# Side-chain variants of a minibinder against a Burkholderiales HNH nuclease domain-containing protein

A histidine within reach of both binder helices marked the binding site on the target, an HNH nuclease domain-containing protein from Burkholderiales. The site also included a hydrophobic N-terminal helix, a polar loop and an acidic patch. All structures and outcomes described here were computed, and none was measured.

Target sequence: MPIVQHLIDAAKGKHPISAARSGHWPAVREQHLKLQPVCAVCGGKTKLQVHHIRPFHLHPDLELDPNNLITLCESGEGGVSCHLHFGHLGNFRSFNVDVVADSVEWRNKIQHRPQP

Starting minibinder (78 residues): QRRSLAQKYRDKRRYLLFARIIGRELLRRFPGNPAIQALAREVEGDLGAVLDFMEYAGIPELPIDMPALYDAGMEAVR

In silico complex, binder last:
Amino acid sequence: MPIVQHLIDAAKGKHPISAARSGHWPAVREQHLKLQPVCAVCGGKTKLQVHHIRPFHLHPDLELDPNNLITLCESGEGGVSCHLHFGHLGNFRSFNVDVVADSVEWRNKIQHRPQP
Amino acid sequence: QRRSLAQKYRDKRRYLLFARIIGRELLRRFPGNPAIQALAREVEGDLGAVLDFMEYAGIPELPIDMPALYDAGMEAVR
């Protein structure tokens, strides 16, 4: 839910509704990291997160689907969180529906950067 | 059509400026409300993170009609 709507709802005394999370997630996450052990954006190998392409609150049925997962780092080139910025566009309440395409495009820019 | 990453970040900046206007007004109306306090702080942090990334990524900010955005924010909380 967008943060503006949360602000309005809080002023009206309303509370959001959420779905319960699966206990199977830790195993699914670990299996994904075995298959994709580097950040899709920067290629970094540290502080990796497994990001849901379709967000849990809109698609709880996709929580464990391996095709709904992408590996993104919390700290990559220049200290940038690819998880925050490519997965969530700078705030964790939003999702980037194009995270896969944007990650590929940005990674291609890094790999083709000229050297002096 | 898929928006570029730059356009998504410009849209996010505009949205968070809108959220800032709303959050500041709701803090003025309800200064003791802890949910509003927390959300308003989050808006400020999120806007900072977006602006920092835009600078890092070389995404230029576009001008915003701030009076129009303010009027829209006031209408949203009317």

Each design was made by mutating the best binder so far, called the template, and was compared with it.

## 1. Phe53Met

Phe53, on binder helix 2, packed against target Val80, His85 and Phe86. The predicted effect of Phe53Met on affinity was detrimental. Methionine lost the Val80 contact, suggesting that a flexible chain covered this patch less well than a ring.

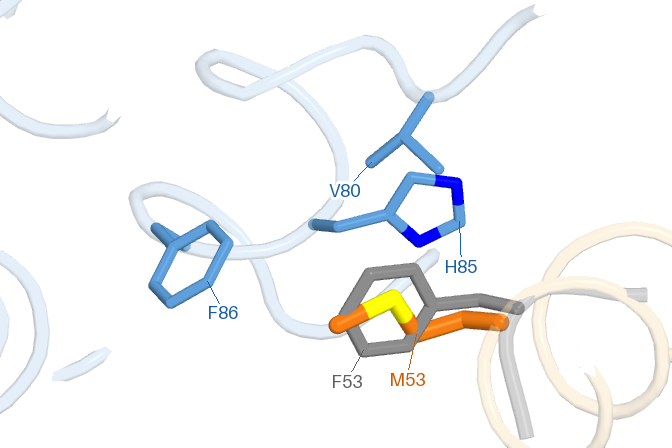
Phe53Met beside target Val80, His85 and Phe86, with the old side chain gray, the new one orange and target residues blue. In every panel, a dashed line is a polar contact in that particular model; a bond that most other predictions lack is treated as absent in the text.

## 2. Ala49Asn

Ala49, on helix 2, only grazed target Leu84, His85 and Gly90. Modeling placed Ala49Asn above the template, and it was carried forward. Asparagine rested against Leu84, probably filling space that alanine had left open.

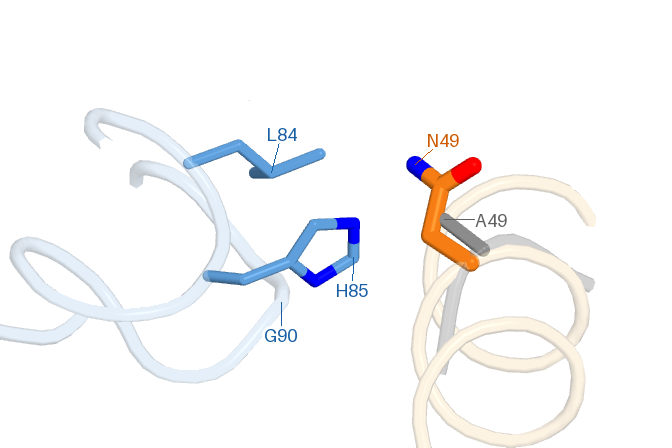
Ala49Asn with target Leu84, His85 and Gly90.

## 3. Arg2Lys and Phe53Met

Arg2, in the binder's N-terminal loop, touched target Asp98 and Ala101 and formed salt bridges with Asp102 and Glu105; Phe53 now met target His85 and Phe86. The Arg2Lys/Phe53Met design was predicted to bind far worse. Methionine kept those partners, but lysine retained only Asp98. The lost salt bridges may have compounded the cost of removing the ring.

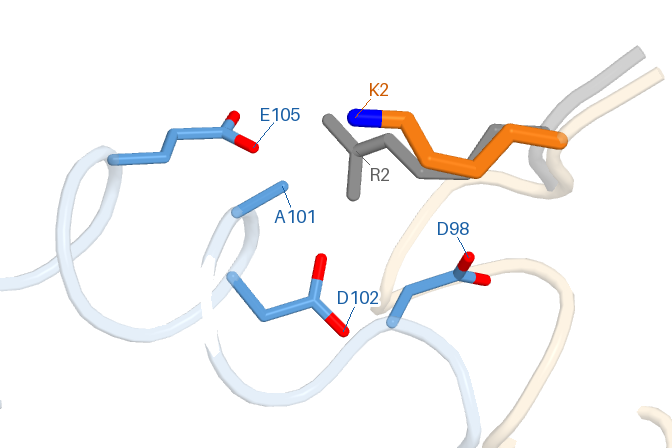
Arg2Lys with target Asp98, Ala101, Asp102 and Glu105.

## 4. Tyr9His

Tyr9, on helix 1, lay against target His85 and Leu89 and hydrogen-bonded to the His85 side chain and the backbones of His85 and Gly90. Modeling suggested that with Tyr9His the binder roughly retained its affinity, and the template was unchanged. Histidine kept the packing and the side-chain hydrogen bond, so the backbone bonds appeared dispensable.

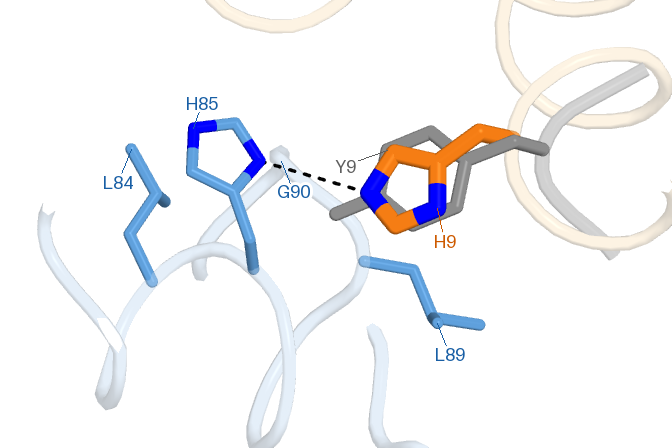
Tyr9His with target Leu84, His85, Leu89 and Gly90.

## 5. Tyr9Leu

Tyr9Leu replaced the polar ring that engaged target His85, Leu89 and Gly90 with an aliphatic chain. The swap was expected to leave a far weaker binder. Leucine touched only Leu89, and the loss of His85 probably explained why it fared worse than histidine.

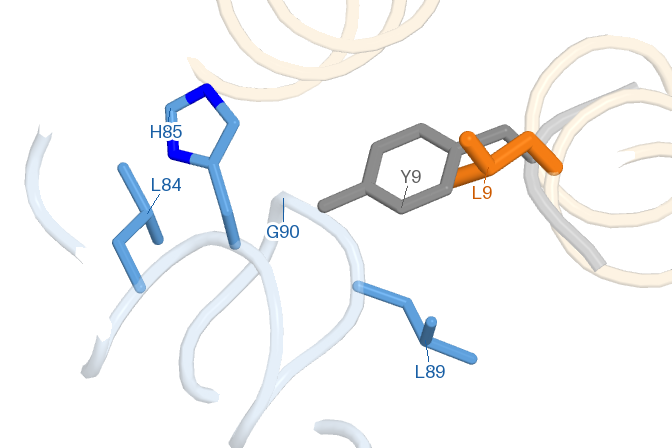
Tyr9Leu with target Leu84, His85, Leu89 and Gly90.

## 6. Lys8Ser and Leu26Glu

On helix 1, Lys8 touched target Leu89, hydrogen-bonded to Asn96 and formed salt bridges with Asp98 and Asp102, while Leu26 met target Leu7 and Ala11. The computed effect of Lys8Ser with Leu26Glu was strongly detrimental. Neither new residue held a stable contact, and the binder shifted position. Lost charge pairing, a carboxylate facing a hydrophobic surface, or both could have been responsible.

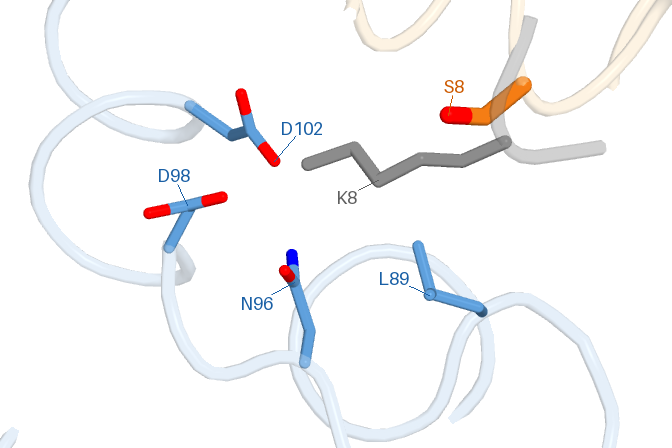
Lys8Ser with target Leu89, Asn96, Asp98 and Asp102.

## 7. Tyr9Ile and Asn49Leu

Tyr9 engaged target His85, Leu89 and Gly90, and Asn49 touched target Leu84. The prediction placed Tyr9Ile with Asn49Leu below the template. Isoleucine reached only Leu89, whereas leucine kept Leu84 and added a backbone hydrogen bond with His85. Losing the ring was a plausible cause, although neither mutation was tested alone.

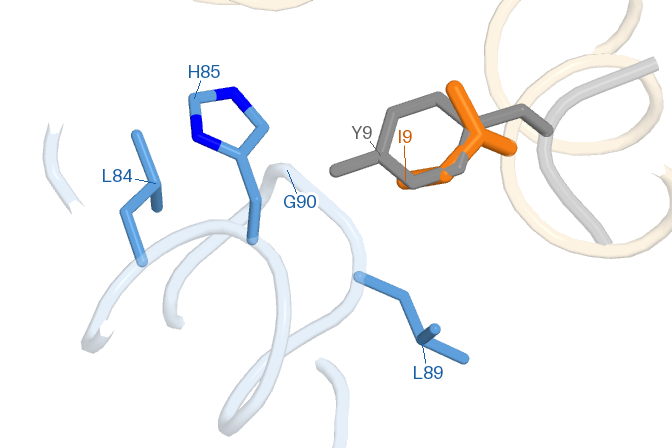
Tyr9Ile with target Leu84, His85, Leu89 and Gly90.

## 8. Arg2Ser and Phe53Leu

Arg2Ser replaced the partner of target Asp102 and Glu105, and Phe53Leu the ring against target His85 and Phe86. This design was predicted to bind far worse. It could not be placed reliably on the target, leaving no contacts to interpret.

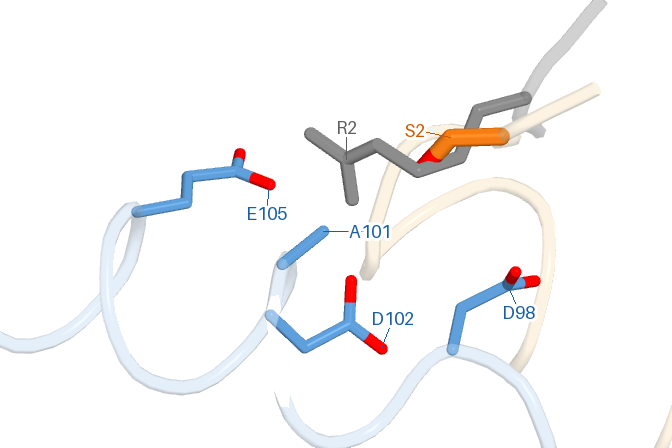
Arg2Ser with target Asp98, Ala101, Asp102 and Glu105.

## 9. Arg3His

Arg3, in the N-terminal loop, only brushed target Asp98. Modeling suggested that the binder lost affinity upon Arg3His. Histidine was equally peripheral, so the contacts did not explain the result; reduced positive charge near the acidic patch was one possibility.

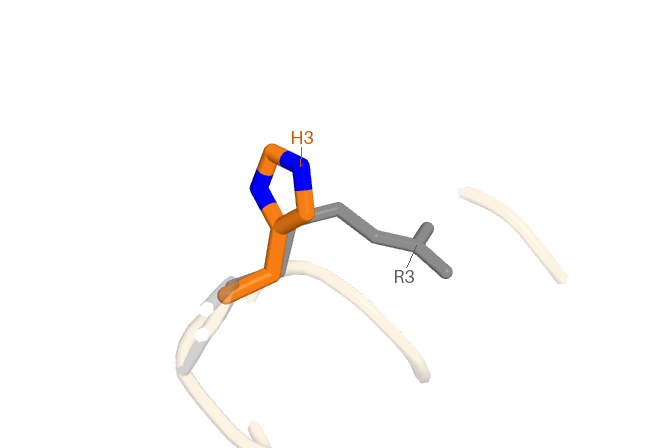
Arg3His, with no target residue near enough to be drawn.

## 10. Phe53Leu

Phe53Leu alone replaced the ring lying against target His85 and Phe86. The exchange was expected to weaken binding greatly. Leucine contacted Leu84 and His85 but lost Phe86, suggesting that hydrophobicity could not substitute for the ring's reach and flat face.

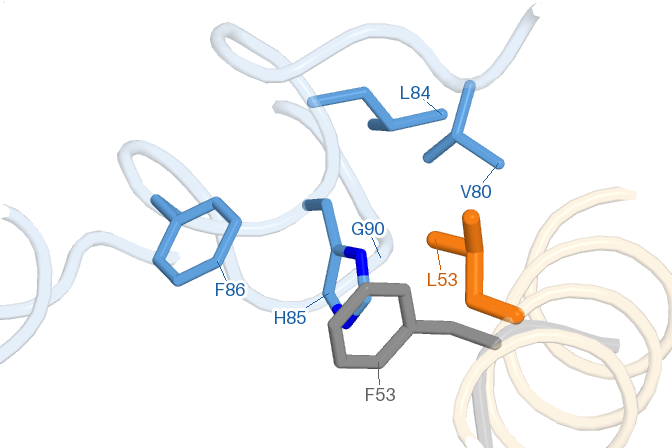
Phe53Leu with target Val80, Leu84, His85 and Phe86.

## 11. Leu5Met

Leu5, on helix 1, sat against target Phe86 and Asp102. The predicted effect of Leu5Met on affinity was unfavorable. Methionine additionally reached target Leu89 and Trp106, but contacts shifted elsewhere, and binder Lys12 lost its hydrogen bond to target Asn91. The contacts offered no clear explanation.

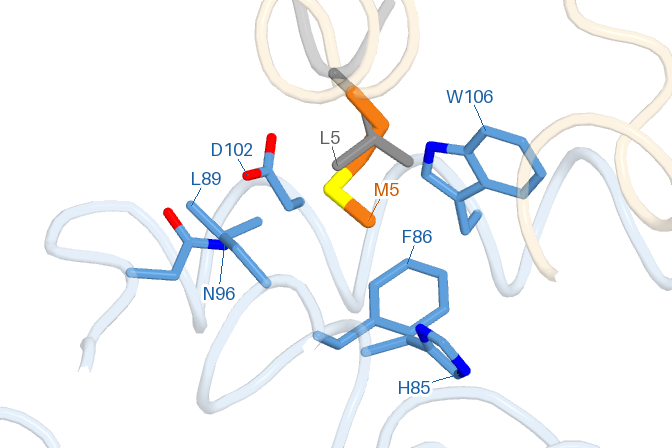
Leu5Met with target Phe86, Leu89, Asp102 and Trp106.

## 12. Arg2Thr and Ala35Ile

Arg2 paired with target Asp102 and Glu105, while Ala35, on helix 2, scarcely reached target Ala10. Modeling put Arg2Thr with Ala35Ile far below the template. Isoleucine packed against target Ala10 and His15, but threonine kept only Asp98. The lost salt bridges probably outweighed any added packing.

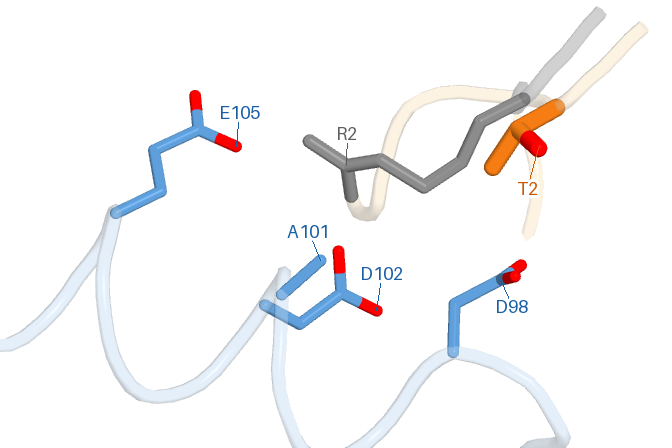
Arg2Thr with target Asp98, Ala101, Asp102 and Glu105.

## 13. Lys8Gln and Val50Leu

Lys8 bridged target Asp98 and Asp102, and Val50, on helix 2, touched target Gly90. The Lys8Gln/Val50Leu design was predicted to bind worse. Glutamine merely skimmed target Leu89, as leucine did His85, and binder Arg2 traded its salt bridge with target Glu105 for one with Asp98. Either mutation could have contributed.

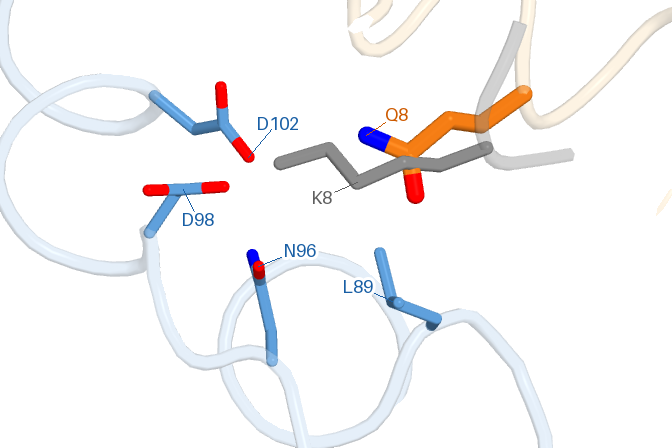
Lys8Gln with target Leu89, Asn96, Asp98 and Asp102.

## 14. Ala35Arg and Asp46Ser

On helix 2, Ala35 grazed target Ala10, and Asp46 packed against and hydrogen-bonded to target Asn91. Modeling suggested that the binder gained affinity upon Ala35Arg with Asp46Ser, and both joined Ala49Asn in the template.

Arginine lay along Ala10 and hydrogen-bonded to the backbone of target Lys14, while serine preserved the Asn91 contacts. Binder Glu42 and Asn49 gained hydrogen bonds to target Asn91 and the Gly90 backbone, respectively, although binder Lys12 lost its bond to Asn91. The benefit may have come from arginine's reach, a better fit around the polar loop, or both.

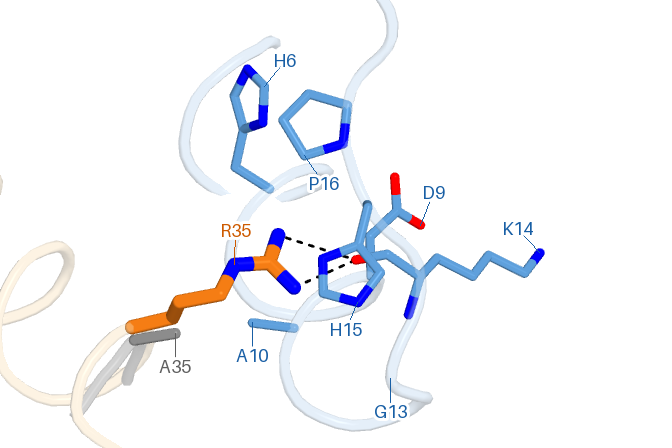
Ala35Arg with target Ala10, Lys14, His15 and their neighbors.

## 15. Tyr9Ser

Tyr9Ser removed the ring that hydrogen-bonded to target His85 and covered Leu89. The swap was expected to leave a much weaker binder. Serine made no lasting contact, presumably because its hydroxyl could not span the gap.

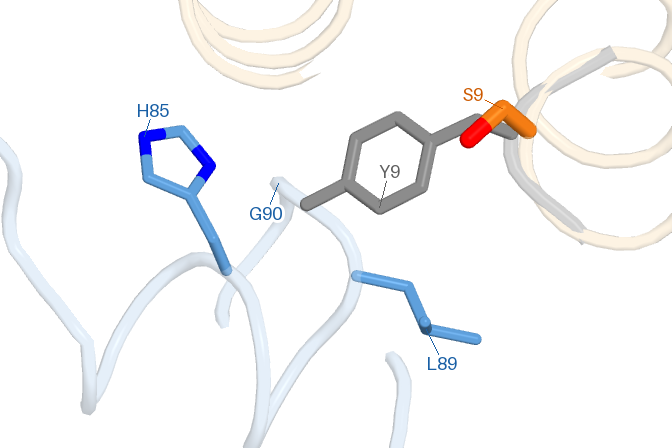
Tyr9Ser with target His85, Leu89 and Gly90.

## 16. Lys8Ile

Lys8Ile replaced the residue linking target Leu89, Asn96, Asp98 and Asp102. Its computed effect on affinity was severely detrimental. Isoleucine kept the Leu89 packing but none of the polar contacts, implying that lysine's charged tip mattered most.

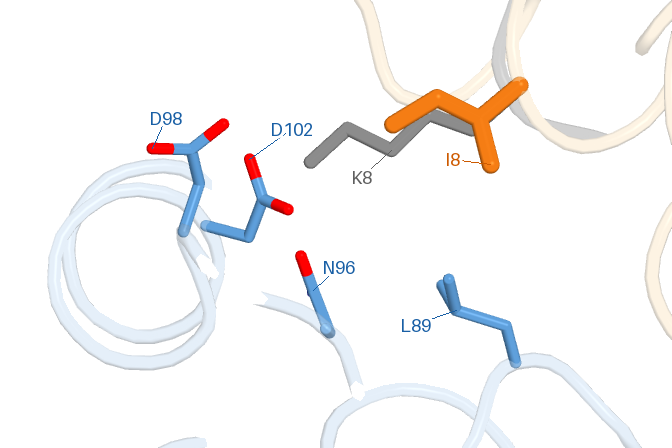
Lys8Ile with target Leu89, Asn96, Asp98 and Asp102.

## 17. Phe53Gln

In this template, Phe53 again covered target Val80, His85 and Phe86. The prediction placed Phe53Gln far below the template. Glutamine retained only His85, and its amide was probably ill suited to this largely nonpolar patch.

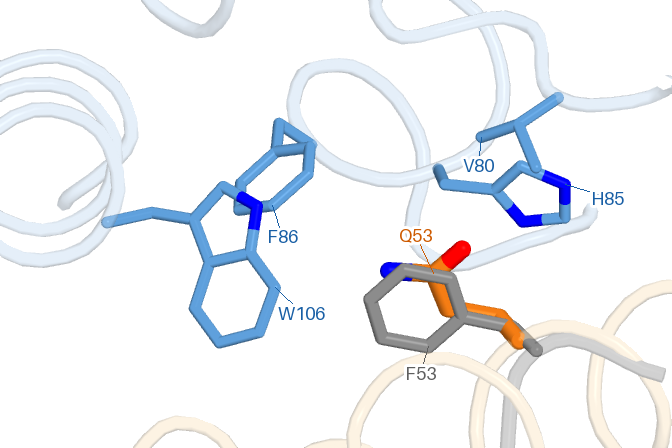
Phe53Gln with target Val80, His85, Phe86 and Trp106.

## 18. Arg2Ala and Phe53Met

Arg2Ala removed the charge facing target Asp102 and Glu105, and Phe53Met the ring on target Val80, His85 and Phe86. This design was predicted to bind worse. Methionine kept the ring's partners, but alanine only brushed target Asp98, and binder Tyr9 lost its packing on His85. Both mutations may have carried a cost.

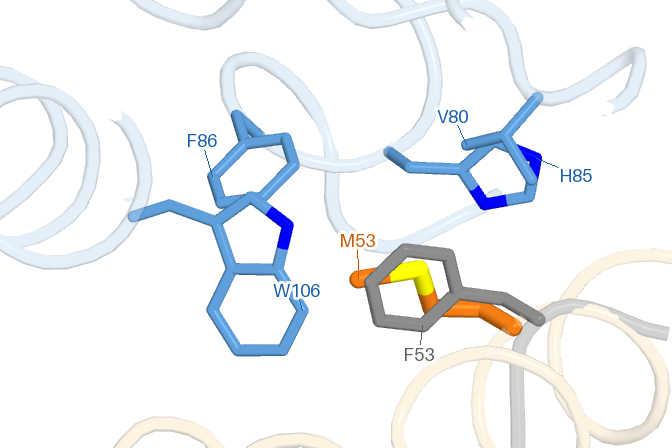
Phe53Met with target Val80, His85, Phe86 and Trp106.

## 19. Lys8Asn and Phe30Leu

Lys8 engaged target Leu89, Asn96, Asp98 and Asp102, while Phe30, in the loop between the binder's helices, touched target Ala11. Modeling suggested that affinity fell upon Lys8Asn with Phe30Leu. Leucine preserved the Ala11 contact, whereas asparagine kept only Leu89, making the lost polar contacts the likelier cause.

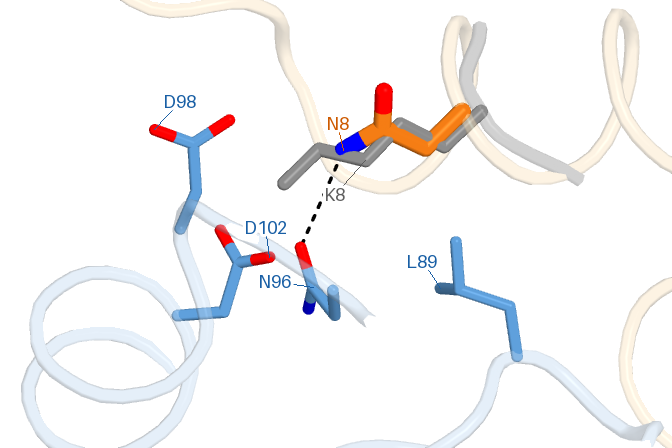
Lys8Asn with target Leu89, Asn96, Asp98 and Asp102.

## Final design and preferences of the target

The best binder was design 14, carrying Ala35Arg, Asp46Ser and Ala49Asn. It was predicted to bind far better than the start, and its interface was modeled with confidence.

Final sequence: QRRSLAQKYRDKRRYLLFARIIGRELLRRFPGNPRIQALAREVEGSLGNVLDFMEYAGIPELPIDMPALYDAGMEAVR

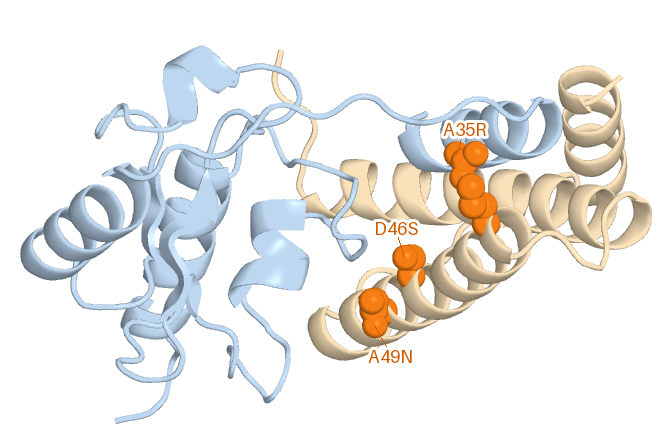
The final complex, with the target pale blue, the binder pale orange and side chains that differ from the start as orange spheres.

The predictions favored rings around target His85: phenylalanine at binder position 53, and a hydrogen-bonding tyrosine or histidine at position 9. At the target's acidic patch they favored binder Lys8, with arginine preferred to histidine at position 3. Binder Arg2 also appeared important, although it was never mutated alone. Asparagine was preferred to alanine at position 49, and Arg35 and Ser46 were favored as a pair. Binder Tyr15, Phe18, Ile22, Leu26 and Leu39 helped cover the target's N-terminal helix, suggesting a need for hydrophobic side chains there that went largely untested.

The predictions argued against aliphatic or small residues at position 9, neutral ones at position 8, and nonaromatic ones at position 53. Added contacts alone did not ensure a predicted gain: methionine at position 5 touched more of the target than leucine yet ranked lower.